The nanobody in this run covered an exposed stretch of β-strands and adjoining loops on a UPF0033 domain-containing protein from Oceanospirillaceae. The surface mixed charged side chains, small hydrophobic patches and accessible backbone. All structures and binding outcomes here were predicted from a model of the interface, and none was measured.

Target sequence, possibly one domain of the protein: MTSSLCHHPSPGLYSSPKTHKASVVSVQQEDKILDMTGVACPMPLLKTKLTLKGLDAGQILKVIATDSGSWRDIPKFVGNSSHRLVEQREDAGEYLFWIERGEG

Starting nanobody: QVQLVESGGGLVRTGGSLRLSCAASGSGASISLAKWYRQAPGLQREWIATITFTGRTKYASSVEGRFTGSRENEETVYLYLNNLEPEDTAVYYCEVFIQAEGRTYWGQGTQVTVSS

Backbone model:
């Protein structure tokens, strides 16, 4: 339980938002996508950690989250690890992270 | 604040080569991801190469085999343009992500002109 990472993104209705960013197909950086839209803390961070363990070094994981705590907590985890945050964006209520798997 | 400087463009003949440079400076200027784009007059900006922190590279099919991206160090990346053709004439841009600031920077662009 990582209670220090738990923030509910809003008190309103939750649904999995349908966001398609199919504009730039020629730039395919990620080896795996983890979709955590509509998922509350602590699961976006926990699933990110678990999914990275399953990747080989140098592979890139794209994480999509809507939980507002993820904007701070995922980069903090990555910065304290052997992994490297290689891109992050906020777009239309989604937080996007590209994480390069380190050796550890 | 991080500053990003592109250089290495110029005029070359068909079949020639150039090395483009994208250098970040300032506190915390460590490039996580670098992307190279180009934009020819009247066309949309085109992604051409990506260089990751560990040095993995990926290229658009239009330049694969002719262009080589590399990382000199944490602050500098290169794009080697070989076997240039007139169709490669464009302004070339680098886009870099700086993890320490959590944000992306663009270079000013450098002109590459390939004469026949």
């Amino acid at each position: 339980m990582t209670s220090s990472l738990c923030h509910h993104p809003s008190p309103g209705l939750y649904s999995s938002p349908k966001t398609h960013k199919a504009s730039v197909v020629s730039v395919q950086q990620e080896d795996k996508i983890l979709d955590m839209t509509g998922v509350a803390c602590p699961m976006p961070l926990l699933k990110t950690k678990l999914t990275l363990k399953g990747l080989d070094a140098g592979q890139i994981l794209k994480v999509i989250a809507t939980d507002s705590g993820s904007w701070r907590d995922i980069p903090k985890f990555v910065g304290n690890s052997s992994h490297r945050l290689v891109e992050q964006r906020e777009d239309a209520g989604e937080y996007l992270f590209w994480i390069e798997r380190g050796e550890g | 604040q991080v500053q990003l400087v592109e250089s290495g463009g110029g005029l070359v003949r068909t079949g020639g080569s150039l090395r483009l440079s994208c250098a970040a400076s300032g506190s915390g200027a460590s490039i996580s991801l670098a992307k190279w784009y180009r934009q020819a007059p009247g066309l949309q900006r085109e992604w051409i190469a990506t260089i990751t922190f560990t040095g993995r590279t990926k290229y658009a099919s239009s330049v694969e085999g002719r262009f080589t991206g590399s990382r000199e160090n944490e602050e500098t990346v290169y794009l080697y343009l070989n076997n240039l053709e007139p169709e490669d004439t464009a302004v070339y841009y680098c886009e870099v992500f700086i993890q320490a600031e959590g944000r992306t920077y663009w270079g000013q662009g450098t002109q590459v002109t390939v004469s026949s």

Residues are numbered sequentially along each chain, not by an antibody scheme. At the start, the binder's CDR1 and CDR3 lay along the target strand from R84 to Q88. CDR2 reached target Q28, D31, G58, R84 and E100, while the framework touched target V27 and E87. Each design changed the binder and was compared with the working design, the best up to that point.

## Design 1: R56L

R56 in CDR2 formed a salt bridge with target D31, lay against target G58 and hydrogen-bonded to its backbone. R56L was disfavored by the calculation, and the change was dropped. The complex could not be modeled with confidence. Leucine can make neither polar interaction, which probably explains the loss.

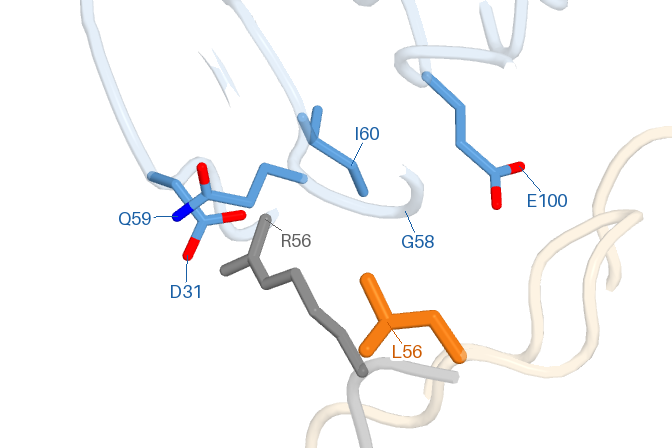
R56L near target D31, G58 and E100, with the old side chain gray, the new one orange and target residues blue. Dashes in these pictures mark polar contacts in a single prediction; the discussion ignores those that don't recur across predictions.

## Design 2: S32A and L33Y

In CDR1, S32 nestled against target R84 and V86, with hydrogen bonds to R84 and the L85 backbone. Its neighbor L33 rested on target V86 and E87. Together, S32A and L33Y gave a poorer predicted binder and were set aside. No reliable pose emerged. Either the missing hydroxyl or the bulky new ring could have been responsible.

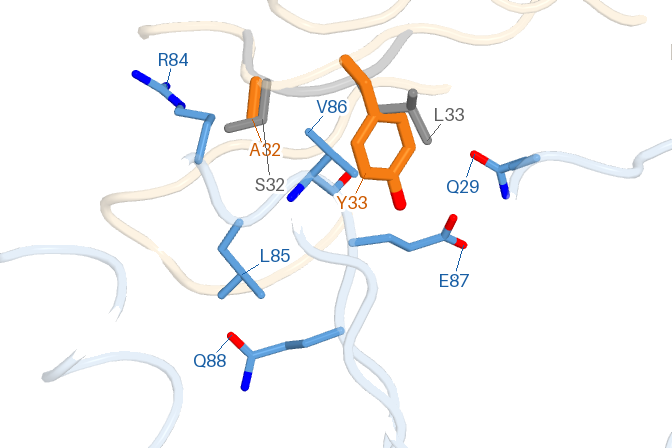
S32A and L33Y, overlaid on the earlier pose beside target Q29 and R84 to Q88.

## Design 3: F53W

F53 in CDR2 leaned on target R84, and its backbone hydrogen-bonded to target E100. F53W was predicted to be beneficial and entered the working design. Tryptophan kept the same partners, so the contacts alone did not explain the gain. Its broader ring may have covered the arginine's flat charged group more fully.

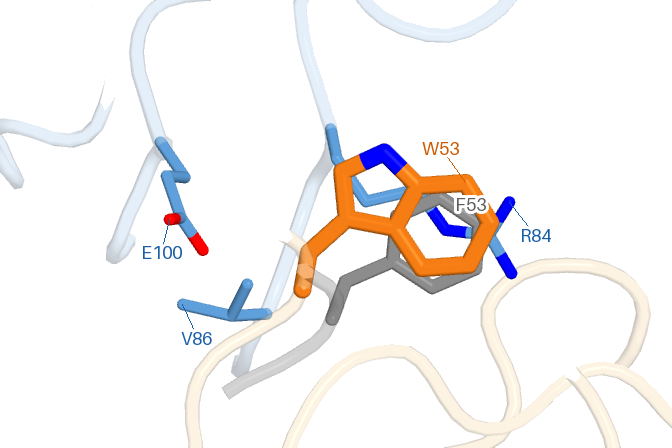
F53W beside target R84, V86 and E100.

## Design 4: S32L and G102M

S32L replaced the serine bonded to target R84 and L85, while G102M added a side chain where CDR3 only grazed target Q88. The pair was much less likely to bind, by the model, and was discarded. Its placement on the target was uncertain. Leucine may have crowded the serine's polar site, but the two changes could not be separated.

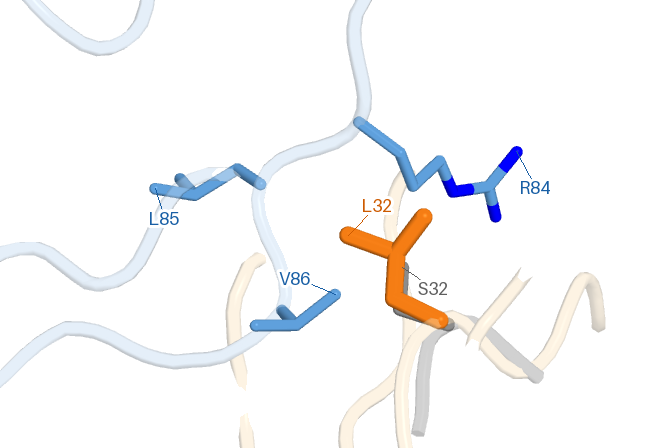
S32L, overlaid on the earlier pose beside target R84, L85 and V86.

## Design 5: S30D and L33M

S30 hydrogen-bonded to target R84 through both backbone and side chain, and L33 lay on target V86. With S30D and L33M, the nanobody was a better predicted binder, and both were carried forward.

D30 kept the backbone bond and formed a salt bridge with R84, while M33 stayed on V86. Elsewhere, binder T50 gained contact with target Q29, and binder W53 with target E100. Charge pairing and methionine's flexibility are both plausible contributors, though neither change was tried alone.

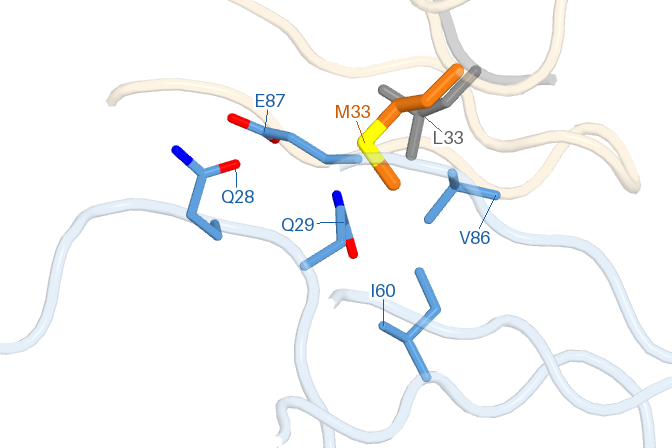
L33M among target Q29, I60, V86 and E87.

## Design 6: I31W

I31 in CDR1 made only glancing contact with target R84. The calculation strongly disfavored I31W, so isoleucine stayed. The model found no dependable pose, and so small a contact did not account for that. Tryptophan may have distorted the loop between binder D30 and S32, both of which held R84.

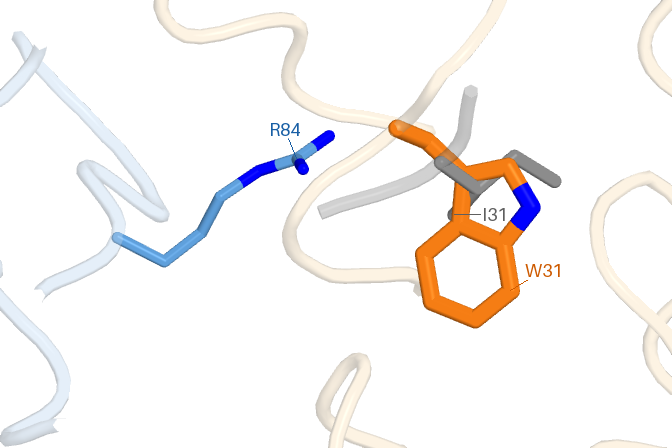
I31W, overlaid on the earlier pose beside target R84.

## Design 7: W53F and K58R

By now W53 lay against target H83, R84 and E100, keeping its backbone bond to E100. Binder K58 merely brushed target Q28 and Q29. W53F with K58R was predicted to be highly deleterious, and neither was kept. The binding arrangement was unresolved. Undoing the gain of design 3 probably contributed, although the arginine may have added its own cost.

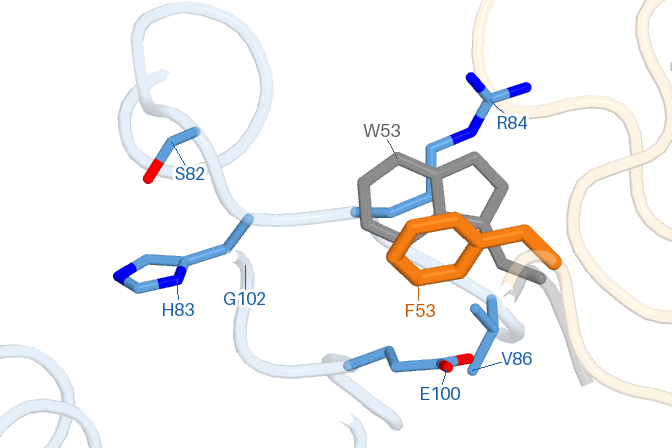
W53F, overlaid on the earlier pose beside target H83, R84 and E100.

## Design 8: M33I

M33 rested on target V86. M33I made the nanobody less likely to bind, by the model, and methionine was retained. Isoleucine still touched V86, so no lost partner explained the result. A side chain that branches next to the backbone may have fitted less well than a long, flexible one.

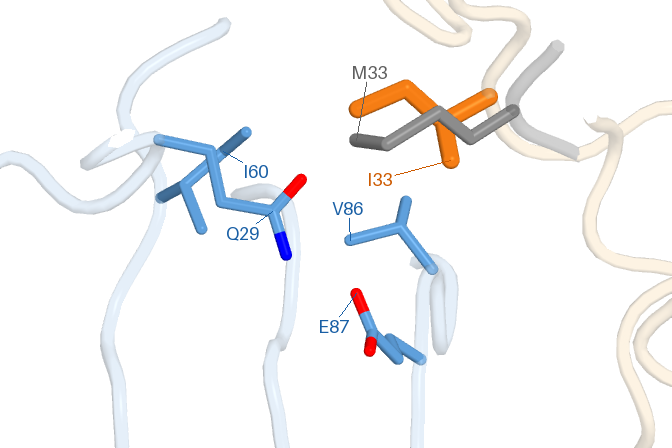
M33I among target Q29, I60, V86 and E87.

## Design 9: S32R and T54S

S32R altered the serine lying against target R84, L85 and V86. T54S trimmed a CDR2 threonine that touched target E100 and hydrogen-bonded to it through backbone and side chain. The result, a far poorer predicted binder, was not pursued. It had no trustworthy pose. Arginine at 32 would put bulk and positive charge beside target R84, making it the likelier cause, though this was not isolated.

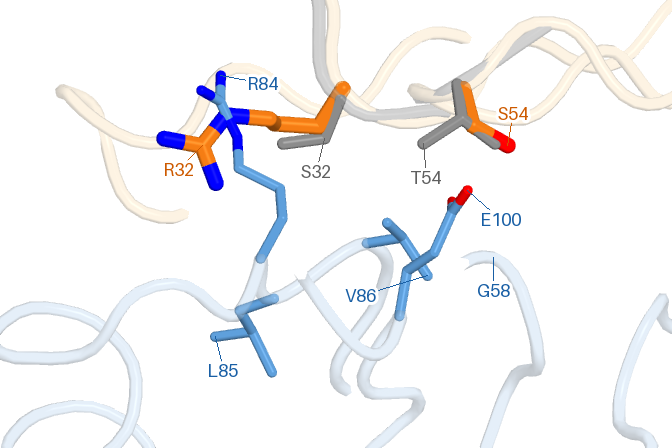
S32R and T54S, overlaid on the earlier pose near target R84, V86 and E100.

## Design 10: T50L

T50 in CDR2 sat against target Q29. The calculation favored T50L, which joined the working design. Leucine kept that contact, and binder K35 gained a hydrogen bond to Q29. A larger nonpolar side chain may have supported the glutamine in a position that suited the lysine.

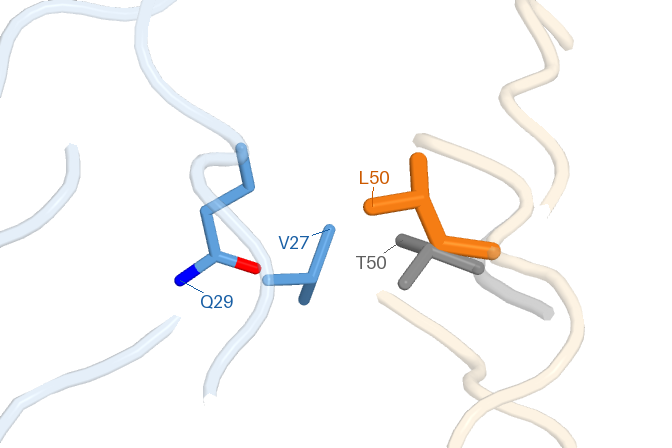
T50L beside target V27 and Q29.

## Design 11: T54K

T54 touched target E100 and made both backbone and side-chain hydrogen bonds to it. T54K was predicted to be neutral, leaving the working design unchanged. Lysine kept only the backbone bond, with no salt bridge, and binder R56 lost its packing against target G58. The backbone was probably what mattered most at position 54.

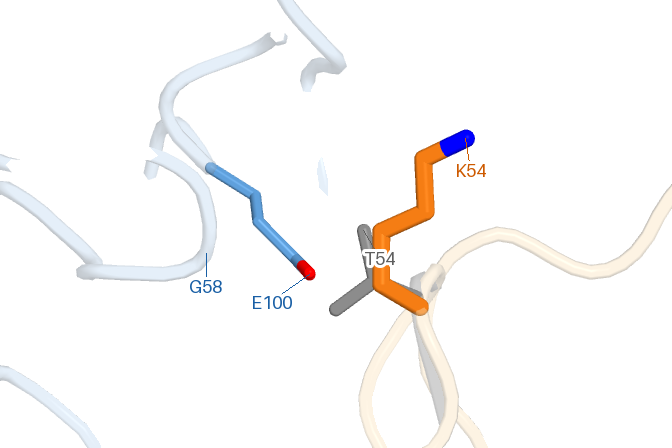
T54K near target G58 and E100.

## Design 12: F97V

F97 in CDR3 spread across the target strand from L85 to Q88. F97V was far less likely to bind, by the model, and was rejected. The nanobody could no longer be placed with any certainty. Valine was presumably too small to cover the surface that the flat ring had buried.

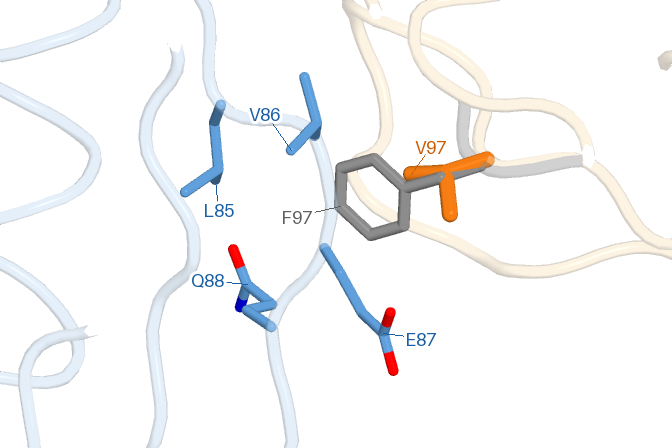
F97V, overlaid on the earlier pose beside target L85 to Q88.

## Design 13: R56S

In the working design, R56 lay on target G58 and hydrogen-bonded to the backbone of target A57. R56S proved a much poorer predicted binder, so arginine remained. No convincing pose was obtained. Although serine is polar, it probably lacked the reach to replace arginine here.

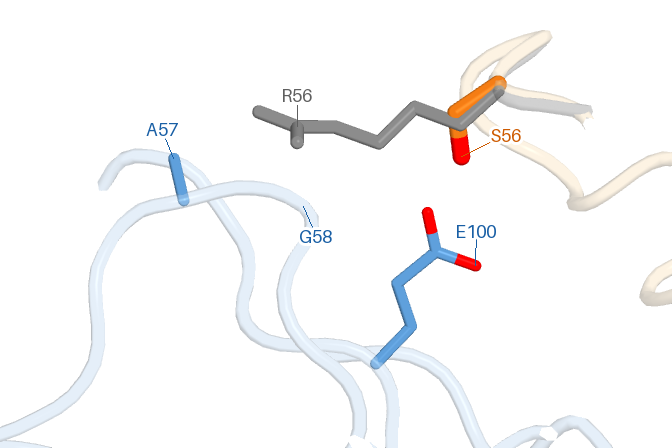
R56S, overlaid on the earlier pose near target A57, G58 and E100.

## Design 14: L50I

L50 rested against target Q29. The calculation was essentially indifferent to L50I, and leucine stayed. Isoleucine touched target V27 as well as Q29, and binder M33 also reached Q29. The extra contacts brought no predicted benefit, suggesting that nonpolar bulk mattered more here than exact shape.

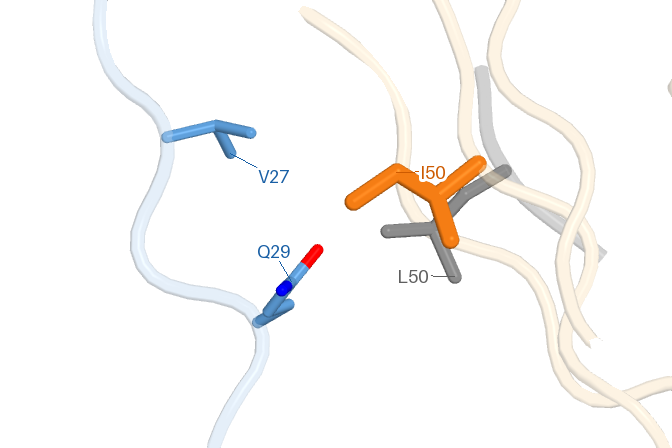
L50I beside target V27 and Q29.

## Design 15: R56I

R56 still contacted target G58 and the A57 backbone. R56I was predicted to be deleterious and was not adopted. Isoleucine preserved the packing on G58 but lost the hydrogen bond. Taken with the leucine and serine results, this suggested a need for both length and a polar tip.

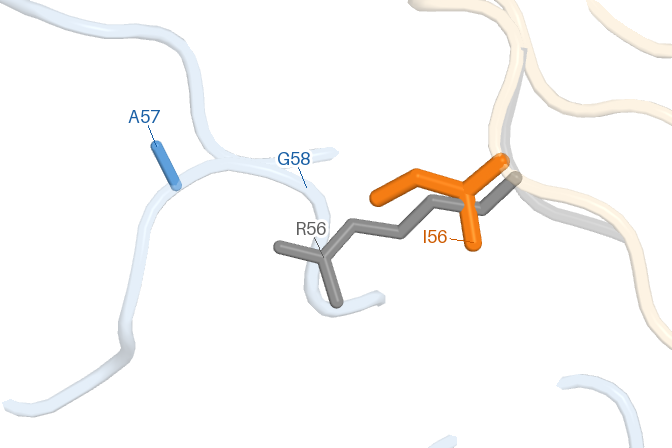
R56I beside target A57 and G58.

## Design 16: T54K and G102L

T54K again replaced the threonine bonded to target E100, this time alongside G102L at the binder glycine that skimmed target Q88. This design was more likely to bind, by the model, and both changes were kept.

K54 retained only its backbone bond, and binder R56 again lost its packing on target G58. L102 settled against target Q88 and the helix residue P75. Because T54K alone had been neutral in the same background, the gain most likely came from leucine covering additional surface. Methionine had been tried here only alongside S32L, so its own effect remained unknown.

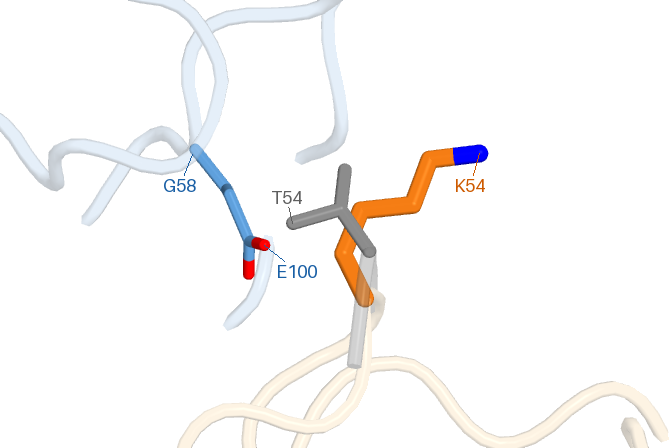
T54K near target G58 and E100.

## Design 17: K58R and F97Y

Binder K58 hydrogen-bonded to the backbone of target Q28, and F97 covered target L85 to Q88. The combination of K58R and F97Y was strongly disfavored by the calculation and was dropped.

R58 lost the backbone bond and only grazed Q28 and Q29. Y97 kept the ring's contacts and added a hydrogen bond to Q88. Arginine may have fitted poorly, or the hydroxyl may have been costly to bury. K58R also appeared in design 7, but never alone.

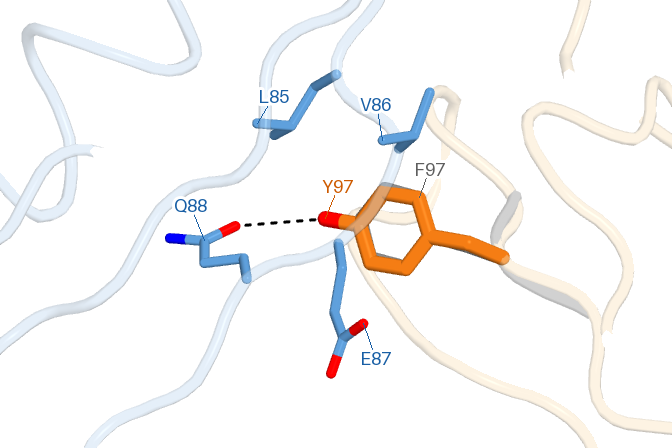
F97Y beside target L85 to Q88.

## Design 18: Q99L

Q99 in CDR3 lay against target R84 and L85 and hydrogen-bonded to the L85 backbone. Q99L was predicted to be severely deleterious, and glutamine was retained. The modeled pose was unreliable. Leucine would likely cover a polar backbone group while leaving it without a partner.

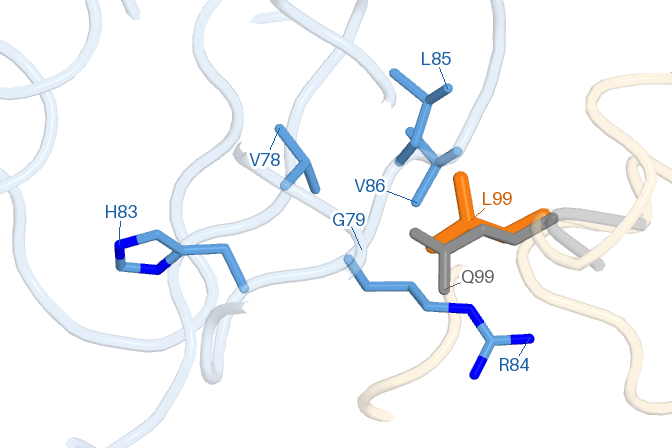
Q99L, overlaid on the earlier pose near target V78, G79, R84 and L85.

## What the predictions favor

Design 16 was the best overall, carrying S30D, L33M, T50L, F53W, T54K and G102L. It was a far better predicted binder than the starting nanobody, with a confidently modeled interface.

Final nanobody: QVQLVESGGGLVRTGGSLRLSCAASGSGADISMAKWYRQAPGLQREWIALITWKGRTKYASSVEGRFTGSRENEETVYLYLNNLEPEDTAVYYCEVFIQAELRTYWGQGTQVTVSS

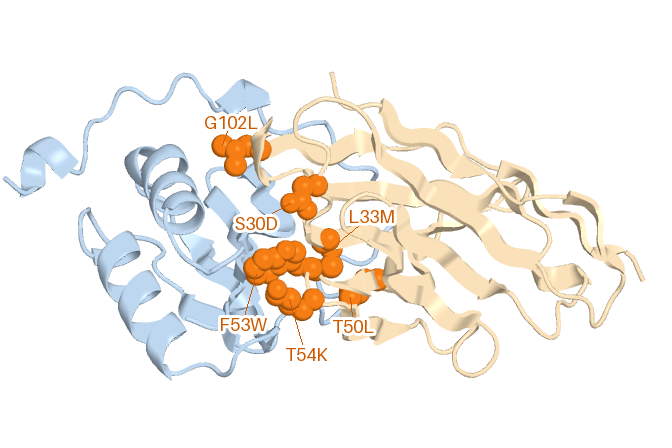
The final complex, with the target pale blue, the binder pale orange and side chains that differ from the start as orange spheres.

The predictions favored a binder that gripped the target strand from R84 to Q88. Binder D30 paired with target R84 and W53 covered it, while S32 and Q99 hydrogen-bonded to the target L85 backbone. Binder F97 supplied a flat ring over the strand, flexible M33 sat on target V86, and K35 paired with target E87.

Around that center, the calculation preferred leucine or isoleucine at binder position 50 against target Q29, and leucine at 102 against target P75 and Q88. Binder position 56 favored arginine, which finally paired with target D31. Position 54 accepted threonine or lysine, both holding target E100 through the backbone.

The clearest changes to avoid were shrinking F97, removing the polar ends of R56 or Q99, and introducing tryptophan at 31 or isoleucine at 33. Replacements of binder S32 and K58 were always disfavored but were tried only in pairs, so keeping those residues is the cautious choice.